Student: The target is a DUF4376 domain-containing protein: MWLDKSTRVGLFNSISIEKQIGKSDTVLWYDAIKYIIPIPDALAMLNALELYALNCYNVTQSHIAAVRLLQTIEEIENYDYKSGYPVKLSFLG

The starting design is an antibody Fv: VH: EVQLVQSGAEVKKPGASVKVSCKASGYTDKPHFDHWVRQAPGQGLEWIGYIRFVIGKPTYARKFQGRVTMTADTSTSTVYMELSSLRSEDTAVYYCARTPGKAGSDDEYWGQGTLVTVSS VL: DVQVTQSPSSLSASVGDRVTITCRSSQSILNSAGDDTLSWYLHKPGKAPQLLIYEASNRASGVPDRFSGSGSGTDFTLTISSLQPEDFATYYCQQSYLYRWTFGQGTKVEIK

Co-folded model of the target and the binder:
Amino acid sequence: MWLDKSTRVGLFNSISIEKQIGKSDTVLWYDAIKYIIPIPDALAMLNALELYALNCYNVTQSHIAAVRLLQTIEEIENYDYKSGYPVKLSFLG
Amino acid sequence: EVQLVQSGAEVKKPGASVKVSCKASGYTDKPHFDHWVRQAPGQGLEWIGYIRFVIGKPTYARKFQGRVTMTADTSTSTVYMELSSLRSEDTAVYYCARTPGKAGSDDEYWGQGTLVTVSS
Amino acid sequence: DVQVTQSPSSLSASVGDRVTITCRSSQSILNSAGDDTLSWYLHKPGKAPQLLIYEASNRASGVPDRFSGSGSGTDFTLTISSLQPEDFATYYCQQSYLYRWTFGQGTKVEIK
């Protein structure tokens, strides 16, 4: 659920507004469990998720570029499109 | 069930550093906070700071800012608290405590304590 | 930082007595979920602190019914309804707003 870009952008914007109006913590829900998180920590978590997503995007684009250079069906079928991705983030368990 | 096991007692001279460890047995990678608390002889409990297992920098009590460093080694399920520029008033029993990231939970664990003695 | 002040600093009591300890925070410690982030601990020499009450009024697992917490906002109370021999200890209130901790100075409950 949190890997969806519109959700991450929406949460970042909403929590930034909470910060602007003077709140110090926020409520985040994951897998139906409520977490109370200091706003600086919540924004840092969302920033880490965005950097992770950017890395995944760049690796995917690199694979697309590499596949476009292939000339045979055999080369395309044998291409390792799973390589190079960052280690899965573990925020909430 | 989680148990927190701390490193053994230490004797240090003023100006030295001490690094106390806290190892979790039965560890999971669930979100949590690892706090450090001390009690000097004849004194109350004093919070030093916490480190989160997941993402985030350590947070230190203002009194200890600049003298304390907390780190974690996820491969060994161990957290560390290092206190530098030791003084005689740093003589205390140091505790680690793990609290859940989940709201409304009393799932809290304490280490057995580590006596650190600072003497000439 | 949030400060907490405990009263009294010490008291003498007999087994069976009702004991009341108060804690006042320098500001509201209410979090975004509406919970007062106030805990009560029991501490005996040579042992780690033991959580008695969390979120002002919730007894931790295994804590006897004689312990109860009350209060909200900035004023909090721990009550021991009938003191037992094992209850002679030092008690601390602790605020945990934004996961930053502050302990009260402690209340030593001694046998009369």
């Amino acid at each position: 659920m949190w890997l969806d870009k519109s959700t991450r952008v929406g949460l970042f914007n909403s929590i930034s507004i909470e910060k602007q109006i003077g709140k110090s913590d926020t409520v985040l829900w994951y897998d139906a469990i409520k977490y109370i998180i200091p706003i600086p920590d919540a924004l840092a978590m969302l920033n880490a998720l965005e950097l992770y997503a950017l890395n995944c995007y760049n690796v995917t684009q690199s694979h697309i570029a590499a596949v476009r250079l292939l000339q045979t069906i055999e080369e395309i079928e044998n291409y390792d499109y799973k390589s190079g991705y960052p280690v899965k983030l573990s925020f909430l368990g | 069930e989680v148990q927190l096991v701390q490193s053994g007692a230490e004797v240090k001279k003023p100006g030295a550093s001490v690094k106390v460890s806290c190892k979790a047995s039965g560890y999971t990678d669930k979100p949590h906070f690892d706090h450090w608390v001390r009690q000097a002889p004849g004194q109350g409990l004093e919070w030093i700071g916490y480190i989160r297992f997941v993402i985030g920098k350590p947070t230190y009590a203002r009194k200890f800012q600049g003298r304390v460093t907390m780190t974690a080694d996820t491969s060994t399920s161990t957290v560390y608290m290092e206190l530098s520029s030791l003084r005689s008033e740093d003589t205390a029993v140091y505790y680690c405590a793990r609290t859940p990231g989940k709201a409304g939970s009393d799932d809290e664990y304490w280490g057995q304590g580590t006596l650190v003695t600072v003497s000439s | 930082d949030v400060q907490v002040t405990q009263s009294p600093s010490s008291l003498s009591a007999s087994v069976g007595d009702r004991v009341t300890i108060t804690c006042r925070s320098s500001q509201s410690i209410l979090n975004s979920a509406g919970d007062d982030t106030l805990s009560w601990y029991l501490h005996k020499p040579g042992k780690a602190p033991q959580l008695l009450i969390y979120e002002a009024s919730n007894r931790a697992s295994g804590v006897p019914d004689r312990f109860s917490g009350s209060g909200s906002g900035t004023d909090f109370t721990l009550t021991i309804s009938s003191l037992q021999p094992e209850d002679f200890a030092t008690y601390y209130c602790q605020q945990s707003y934004l996961y930053r901790w502050t302990f009260g100075q402690g209340t030593k409950v001694e046998i009369k």

How does it sit?

Tutor: All structures and effects here are computed predictions, plausible but unmeasured. H: and L: mark the binder's heavy and light chains, each numbered sequentially; target residues have no prefix.

CDR-H3 lies along the target's Ile33–Pro38 strand, with H:Ala103 bonded to Lys34 backbone to backbone. The light chain meets Ser24, Asp25, Ile36 and Pro38. In CDR-H2, H:Arg52 forms a salt bridge with Asp41 on a helix, while H:Val54 and H:Ile55 rest against Phe91. This design is our first baseline, and any improvement replaces it.

Student: What does L:Asn31→Asp + L:Tyr97→Phe do to affinity?

Tutor: It sharply lowers predicted affinity. L:Asn31 rests on Ile36 and L:Tyr97 grazes Ser24 and Asp25, but the variant has no reliable placement. A new negative charge near Asp25 may be unfavorable, though neither edit is isolated.

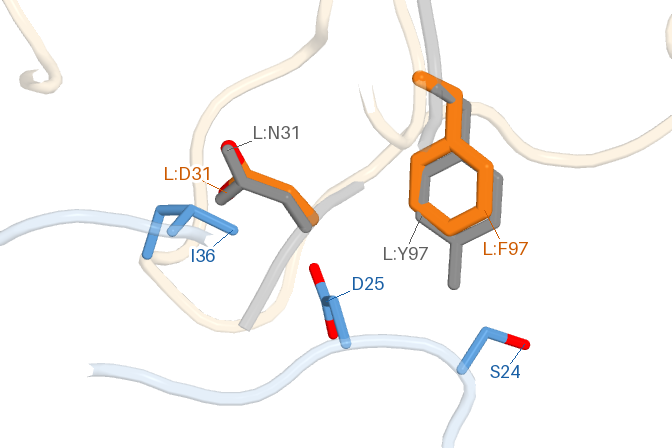
L:Asn31→Asp + L:Tyr97→Phe, old side chains gray and new ones orange, with target Ser24, Asp25 and Ile36 in blue. The close-ups each come from a single predicted structure, whose polar contacts are dashed; the discussion ignores those that don't recur across predictions.

Student: What is the expected affinity change for H:Tyr50→Glu + L:Asn31→Lys?

Tutor: A large decrease, with no dependable pose. H:Tyr50 borders Asp41, which glutamate could repel, and lysine brings a long, charged side chain to the Ile36 contact. Either could be responsible.

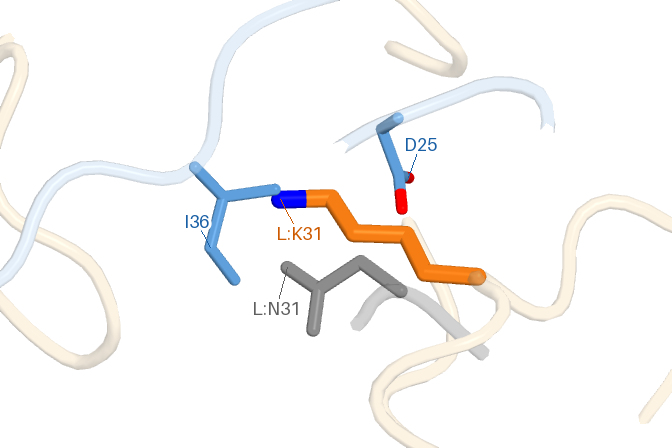
L:Asn31→Lys with target Asp25 and Ile36.

Student: How does H:Pro31→Gly + H:Ala103→Gln compare with the baseline?

Tutor: It is predicted to match closely. Glycine gives up proline's contact with Leu92, while glutamine keeps alanine's backbone bond and its packing against Lys34 and Ile36. The H:Arg52 salt bridge and L:Asn31's contact with Ile36 also disappear, without evident net cost.

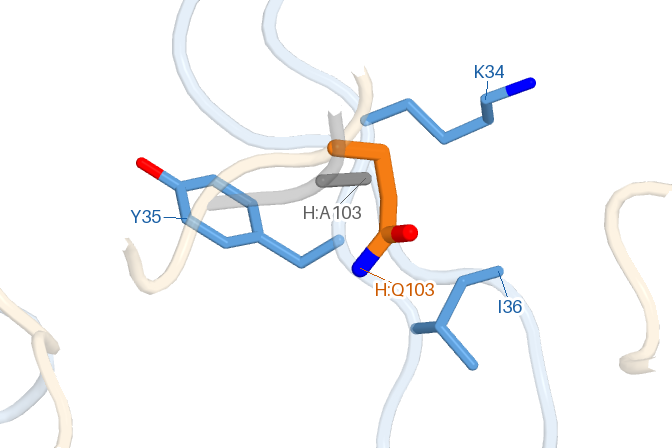
H:Ala103→Gln with target Lys34, Tyr35 and Ile36.

Student: What does L:Ala33→Met do?

Tutor: It lowers modelled affinity. This CDR-L1 alanine fits against Lys34 and Ile36, and with methionine the binder cannot be placed confidently. There is probably too little room for a long side chain.

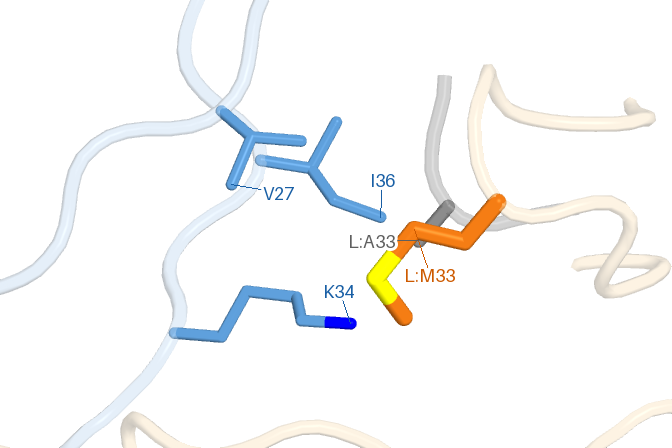
L:Ala33→Met with target Val27, Lys34 and Ile36.

Student: What change is expected for L:Asn31→Ser + L:Ala33→Met?

Tutor: A large decrease. Both original residues touch Ile36, and the variant's pose is uncertain. The loss exceeds that for methionine alone, suggesting serine adds a cost in this combination.

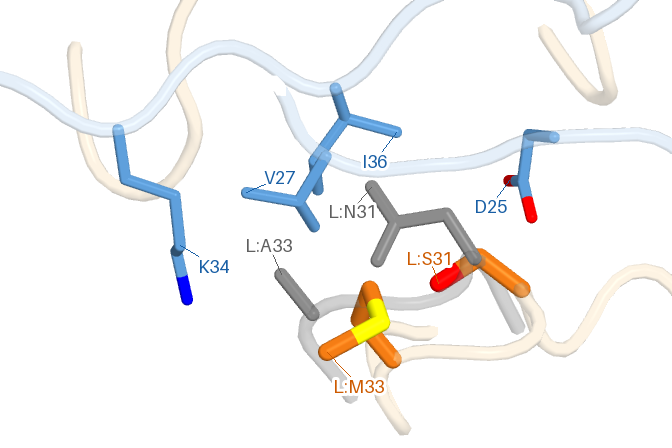
L:Asn31→Ser + L:Ala33→Met with target Asp25, Val27, Lys34 and Ile36.

Student: How does H:Arg52→Lys + L:Ser32→Met measure up?

Tutor: It falls far short of the baseline in the predictions, with no trustworthy pose. Lysine keeps the positive charge that pairs with Asp41, but methionine lacks the hydroxyl serine contributes to its hydrogen bonds with Asp25. That makes the serine edit the likelier cause, though this step cannot separate them.

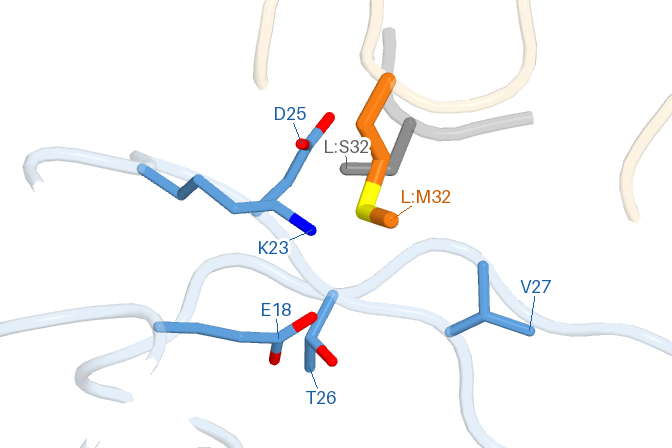
L:Ser32→Met with target Lys23, Asp25 and Val27.

Student: What does L:Tyr99→Gly do to affinity?

Tutor: Computed affinity drops. This CDR-L3 tyrosine hydrogen-bonds to Ile36's backbone and lies against Ile36 and Pro38. Glycine leaves the pose unresolved, plausibly because it offers neither ring nor hydroxyl.

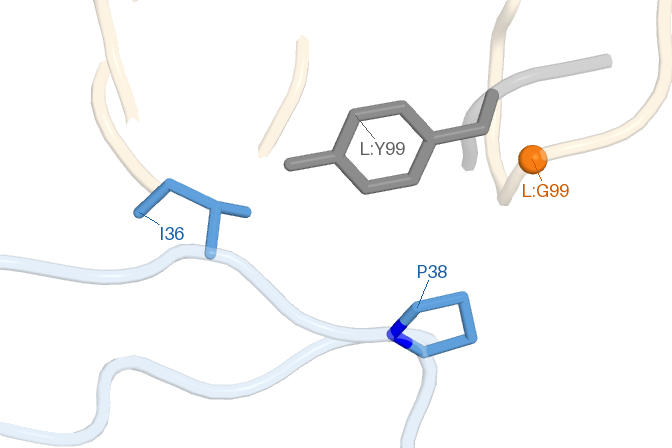
L:Tyr99→Gly with target Ile36 and Pro38.

Student: What is expected from H:Pro31→Tyr + L:Leu98→Tyr?

Tutor: A decrease. Proline touches Leu92, and leucine sits against Ser24 and Asp25. Either new ring might crowd its site, but without a reliable pose the cause stays open.

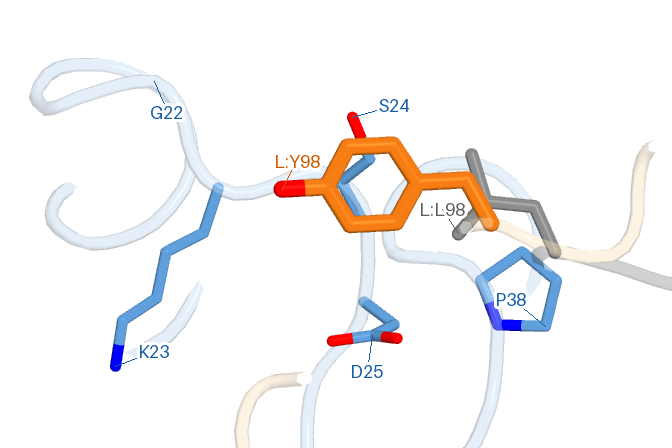
L:Leu98→Tyr with target Ser24, Asp25 and Pro38.

Student: How does H:Pro31→Ile + H:Gly101→Ala compare?

Tutor: It is predicted to outperform the baseline, and both edits carry forward. Isoleucine in CDR-H1 trades proline's Leu92 contact for Tyr35. Where glycine only brushes Tyr35, alanine makes a backbone-to-backbone hydrogen bond with Ile36. Being less flexible, alanine may steady CDR-H3 along the strand, although the gain belongs to the pair.

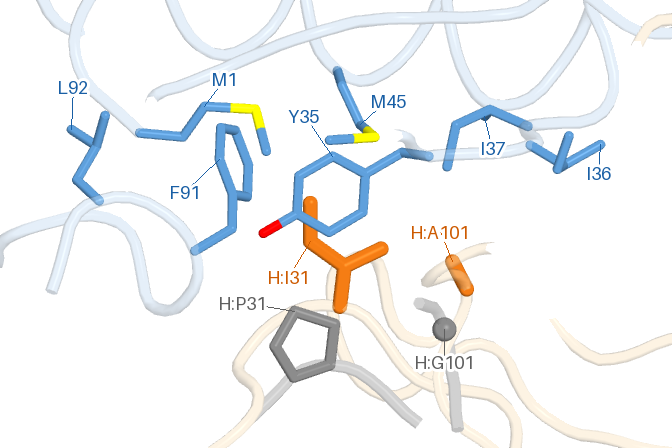
H:Pro31→Ile + H:Gly101→Ala with target Tyr35, Ile36 and Leu92.

Student: What does L:Ser32→His + L:Ala33→Trp do to this new baseline?

Tutor: It greatly lowers predicted affinity, leaving no credible placement. Serine's bonds to Asp25 and alanine's fit against Ile36 probably depend on small side chains, and both replacements are bulky rings.

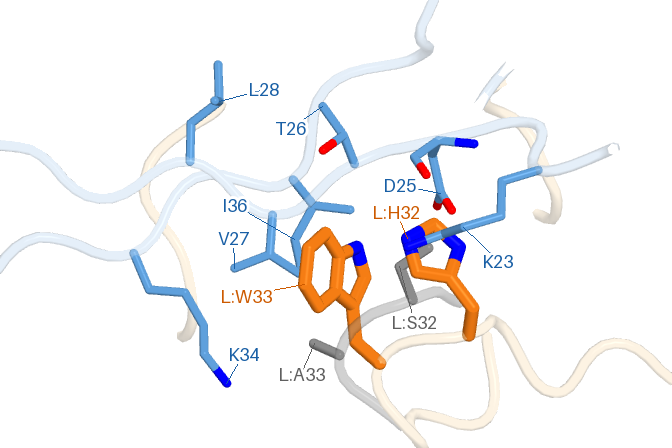
L:Ser32→His + L:Ala33→Trp laid onto the baseline's pose, with target Asp25, Lys34 and Ile36.

Student: What is the expected change for L:Ser32→Asn + L:Tyr99→Pro?

Tutor: A large decrease, and the pose is uncertain. Asparagine may not reproduce serine's bonding geometry at Asp25. Proline removes the ring covering Ile36 and Pro38 and constrains the loop, so two attachment points may suffer together.

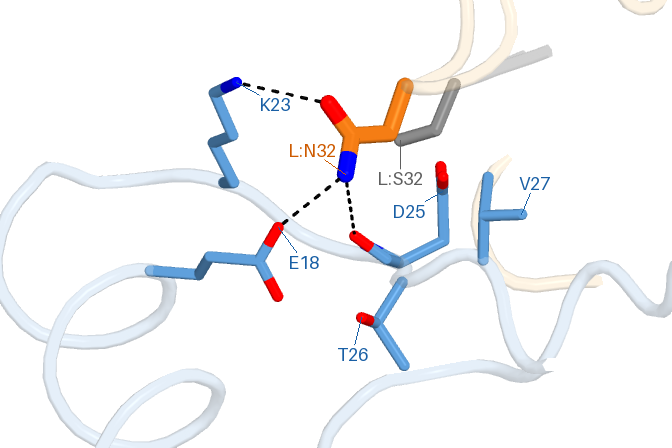
L:Ser32→Asn with target Lys23, Asp25 and Val27.

Student: How does H:Ala103→Trp compare with the baseline?

Tutor: Their modelled affinities are close, so alanine stays. Tryptophan keeps the backbone bond to Lys34 and contacts with Lys34 and Ile36, while H:Ile55 gains Met45. Tolerance of alanine, glutamine and tryptophan suggests the backbone does much of the work here.

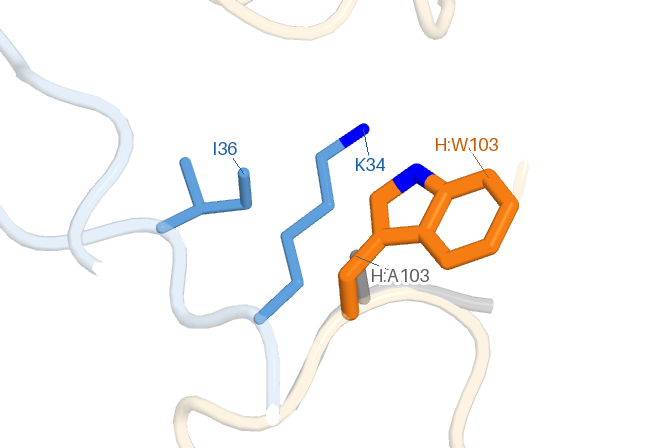
H:Ala103→Trp with target Lys34 and Ile36.

Student: What does H:Phe33→Tyr + H:Ala103→Val do?

Tutor: It raises predicted affinity, and both edits join the baseline. Phenylalanine only skims Pro38 and Asp41; tyrosine, with its added hydroxyl, hydrogen-bonds to Asp41 and presses against it. Valine, whose branched shape suits strands, keeps alanine's contacts and adds Tyr35. L:Leu98 also reaches Pro38. Either edit, or both, may supply the gain.

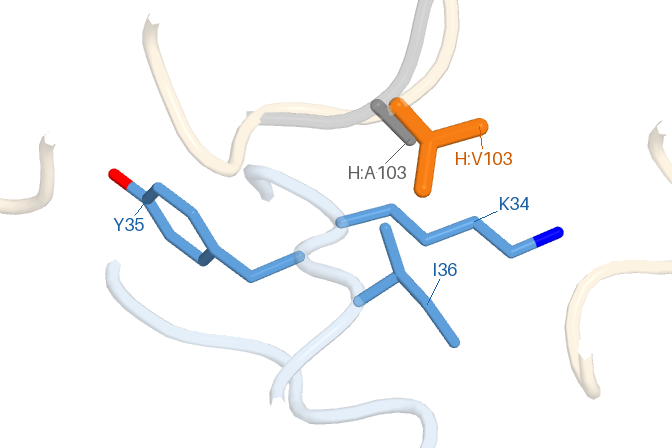
H:Ala103→Val with target Lys34, Tyr35 and Ile36.

Student: What affinity change is expected for L:Tyr97→Leu?

Tutor: None to speak of, so tyrosine stays. It grazes Ser24 and Asp25, and leucine grazes only Asp25, suggesting a peripheral position. Elsewhere, H:Lys30 gains contact with Phe91.

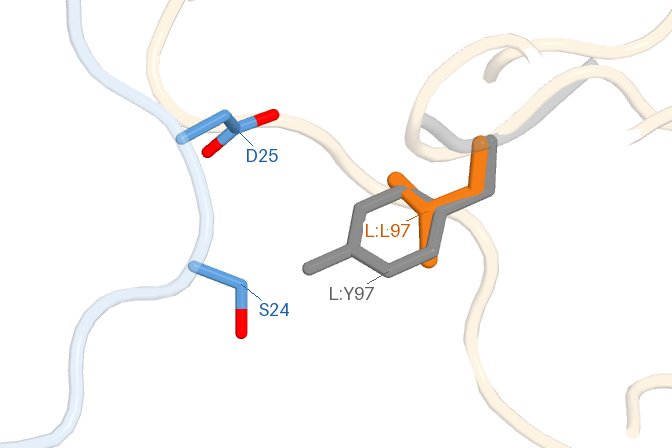
L:Tyr97→Leu with target Ser24 and Asp25.

Student: How does H:Lys30→Asn compare?

Tutor: It is predicted to match the baseline and is not kept. Lysine lightly touches Phe91 and Gly93, asparagine just Phe91, so there seems little to lose at this edge of CDR-H1.

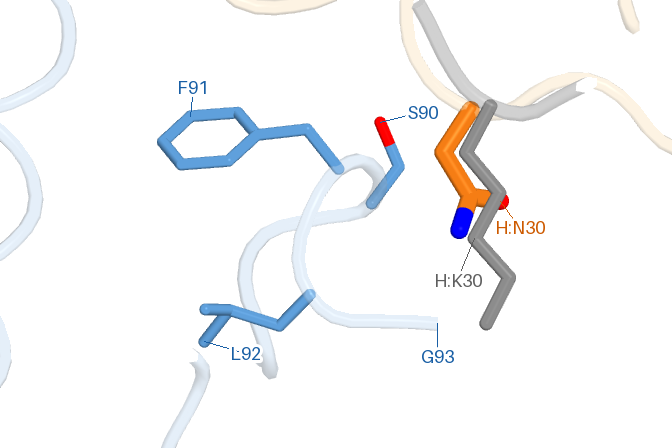
H:Lys30→Asn with target Phe91 and Gly93.

Student: What does H:Arg52→Leu do to affinity?

Tutor: It raises computed affinity and enters the baseline. Leucine gives up the salt bridge but still sits against Asp41 and adds Met45. Meanwhile H:Lys57 forms its own bridge to Asp41 and touches Ala44. The helix apparently gains a hydrophobic partner while keeping a charged one.

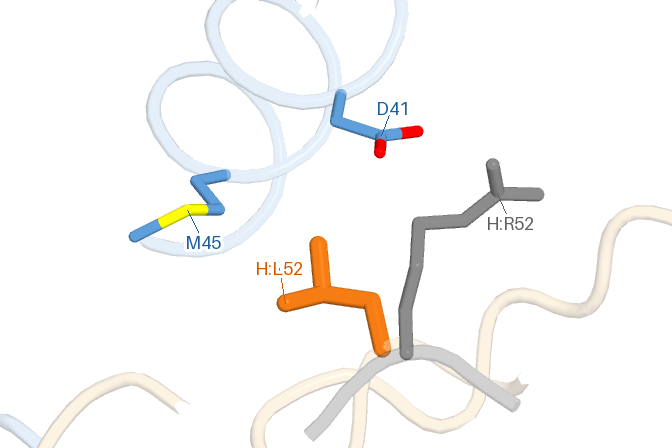
H:Arg52→Leu with target Asp41 and Met45.

Student: What is expected for H:Lys102→Glu + L:Asn31→Ser?

Tutor: No meaningful change, so neither is kept. Glutamate retains lysine's contact with Ile33 but loses Tyr35, and serine preserves the Ile36 contact. New contacts may compensate: H:Lys30 meets Ile33, while H:Ala101 and the backbone of H:Ile31 engage Tyr35. Serine's earlier cost alongside L:Met33 therefore seems to depend on context.

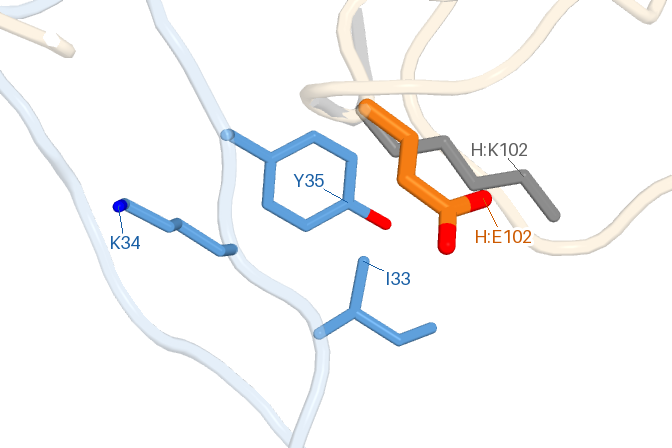
H:Lys102→Glu with target Ile33, Lys34 and Tyr35.

Student: Which design is best overall?

Tutor: The one carrying H:Pro31→Ile + H:Phe33→Tyr + H:Arg52→Leu + H:Gly101→Ala + H:Ala103→Val. It is predicted to bind far better than the start, with a confidently modelled interface.

Its sequence is: VH: EVQLVQSGAEVKKPGASVKVSCKASGYTDKIHYDHWVRQAPGQGLEWIGYILFVIGKPTYARKFQGRVTMTADTSTSTVYMELSSLRSEDTAVYYCARTPAKVGSDDEYWGQGTLVTVSS VL: DVQVTQSPSSLSASVGDRVTITCRSSQSILNSAGDDTLSWYLHKPGKAPQLLIYEASNRASGVPDRFSGSGSGTDFTLTISSLQPEDFATYYCQQSYLYRWTFGQGTKVEIK

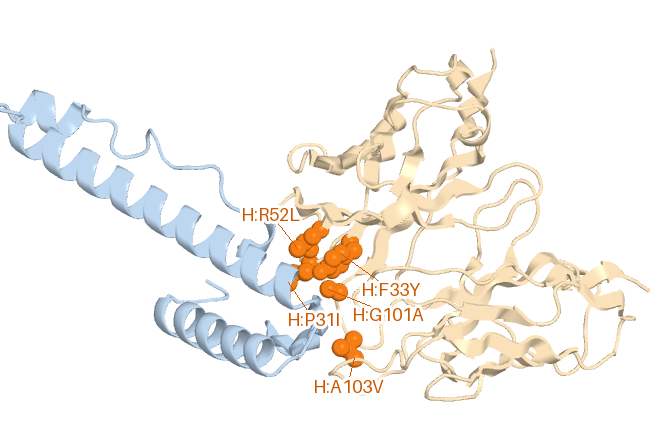
The final complex, target pale blue and binder pale orange, with side chains that differ from the start as orange spheres.

Student: What does this target want from a binder?

Tutor: Along the strand, the predictions favor backbone bonds from H:Ala101 to Ile36 and H:Val103 to Lys34, with hydrophobic H:Ile31 against Tyr35, Ile37 and Met45. H:103 accepts varied side chains.

At the helix, they favor polar partners for Asp41, namely H:Tyr33, H:Tyr50 and positively charged H:Lys57, and aliphatic ones for Met45, namely H:Leu52, H:Val54 and H:Ile55.

In the light chain, they favor small, hydrogen-bonding L:Ser32 at Asp25, leucine at L:98, a small residue at L:33, a compact neutral one at L:31, and aromatic L:Tyr99 over Ile36 and Pro38. They argue against enlarging L:Ala33 or removing the L:Tyr99 ring. Bulk at L:32 and charge at L:31 also look unfavorable, though that evidence comes only from paired edits.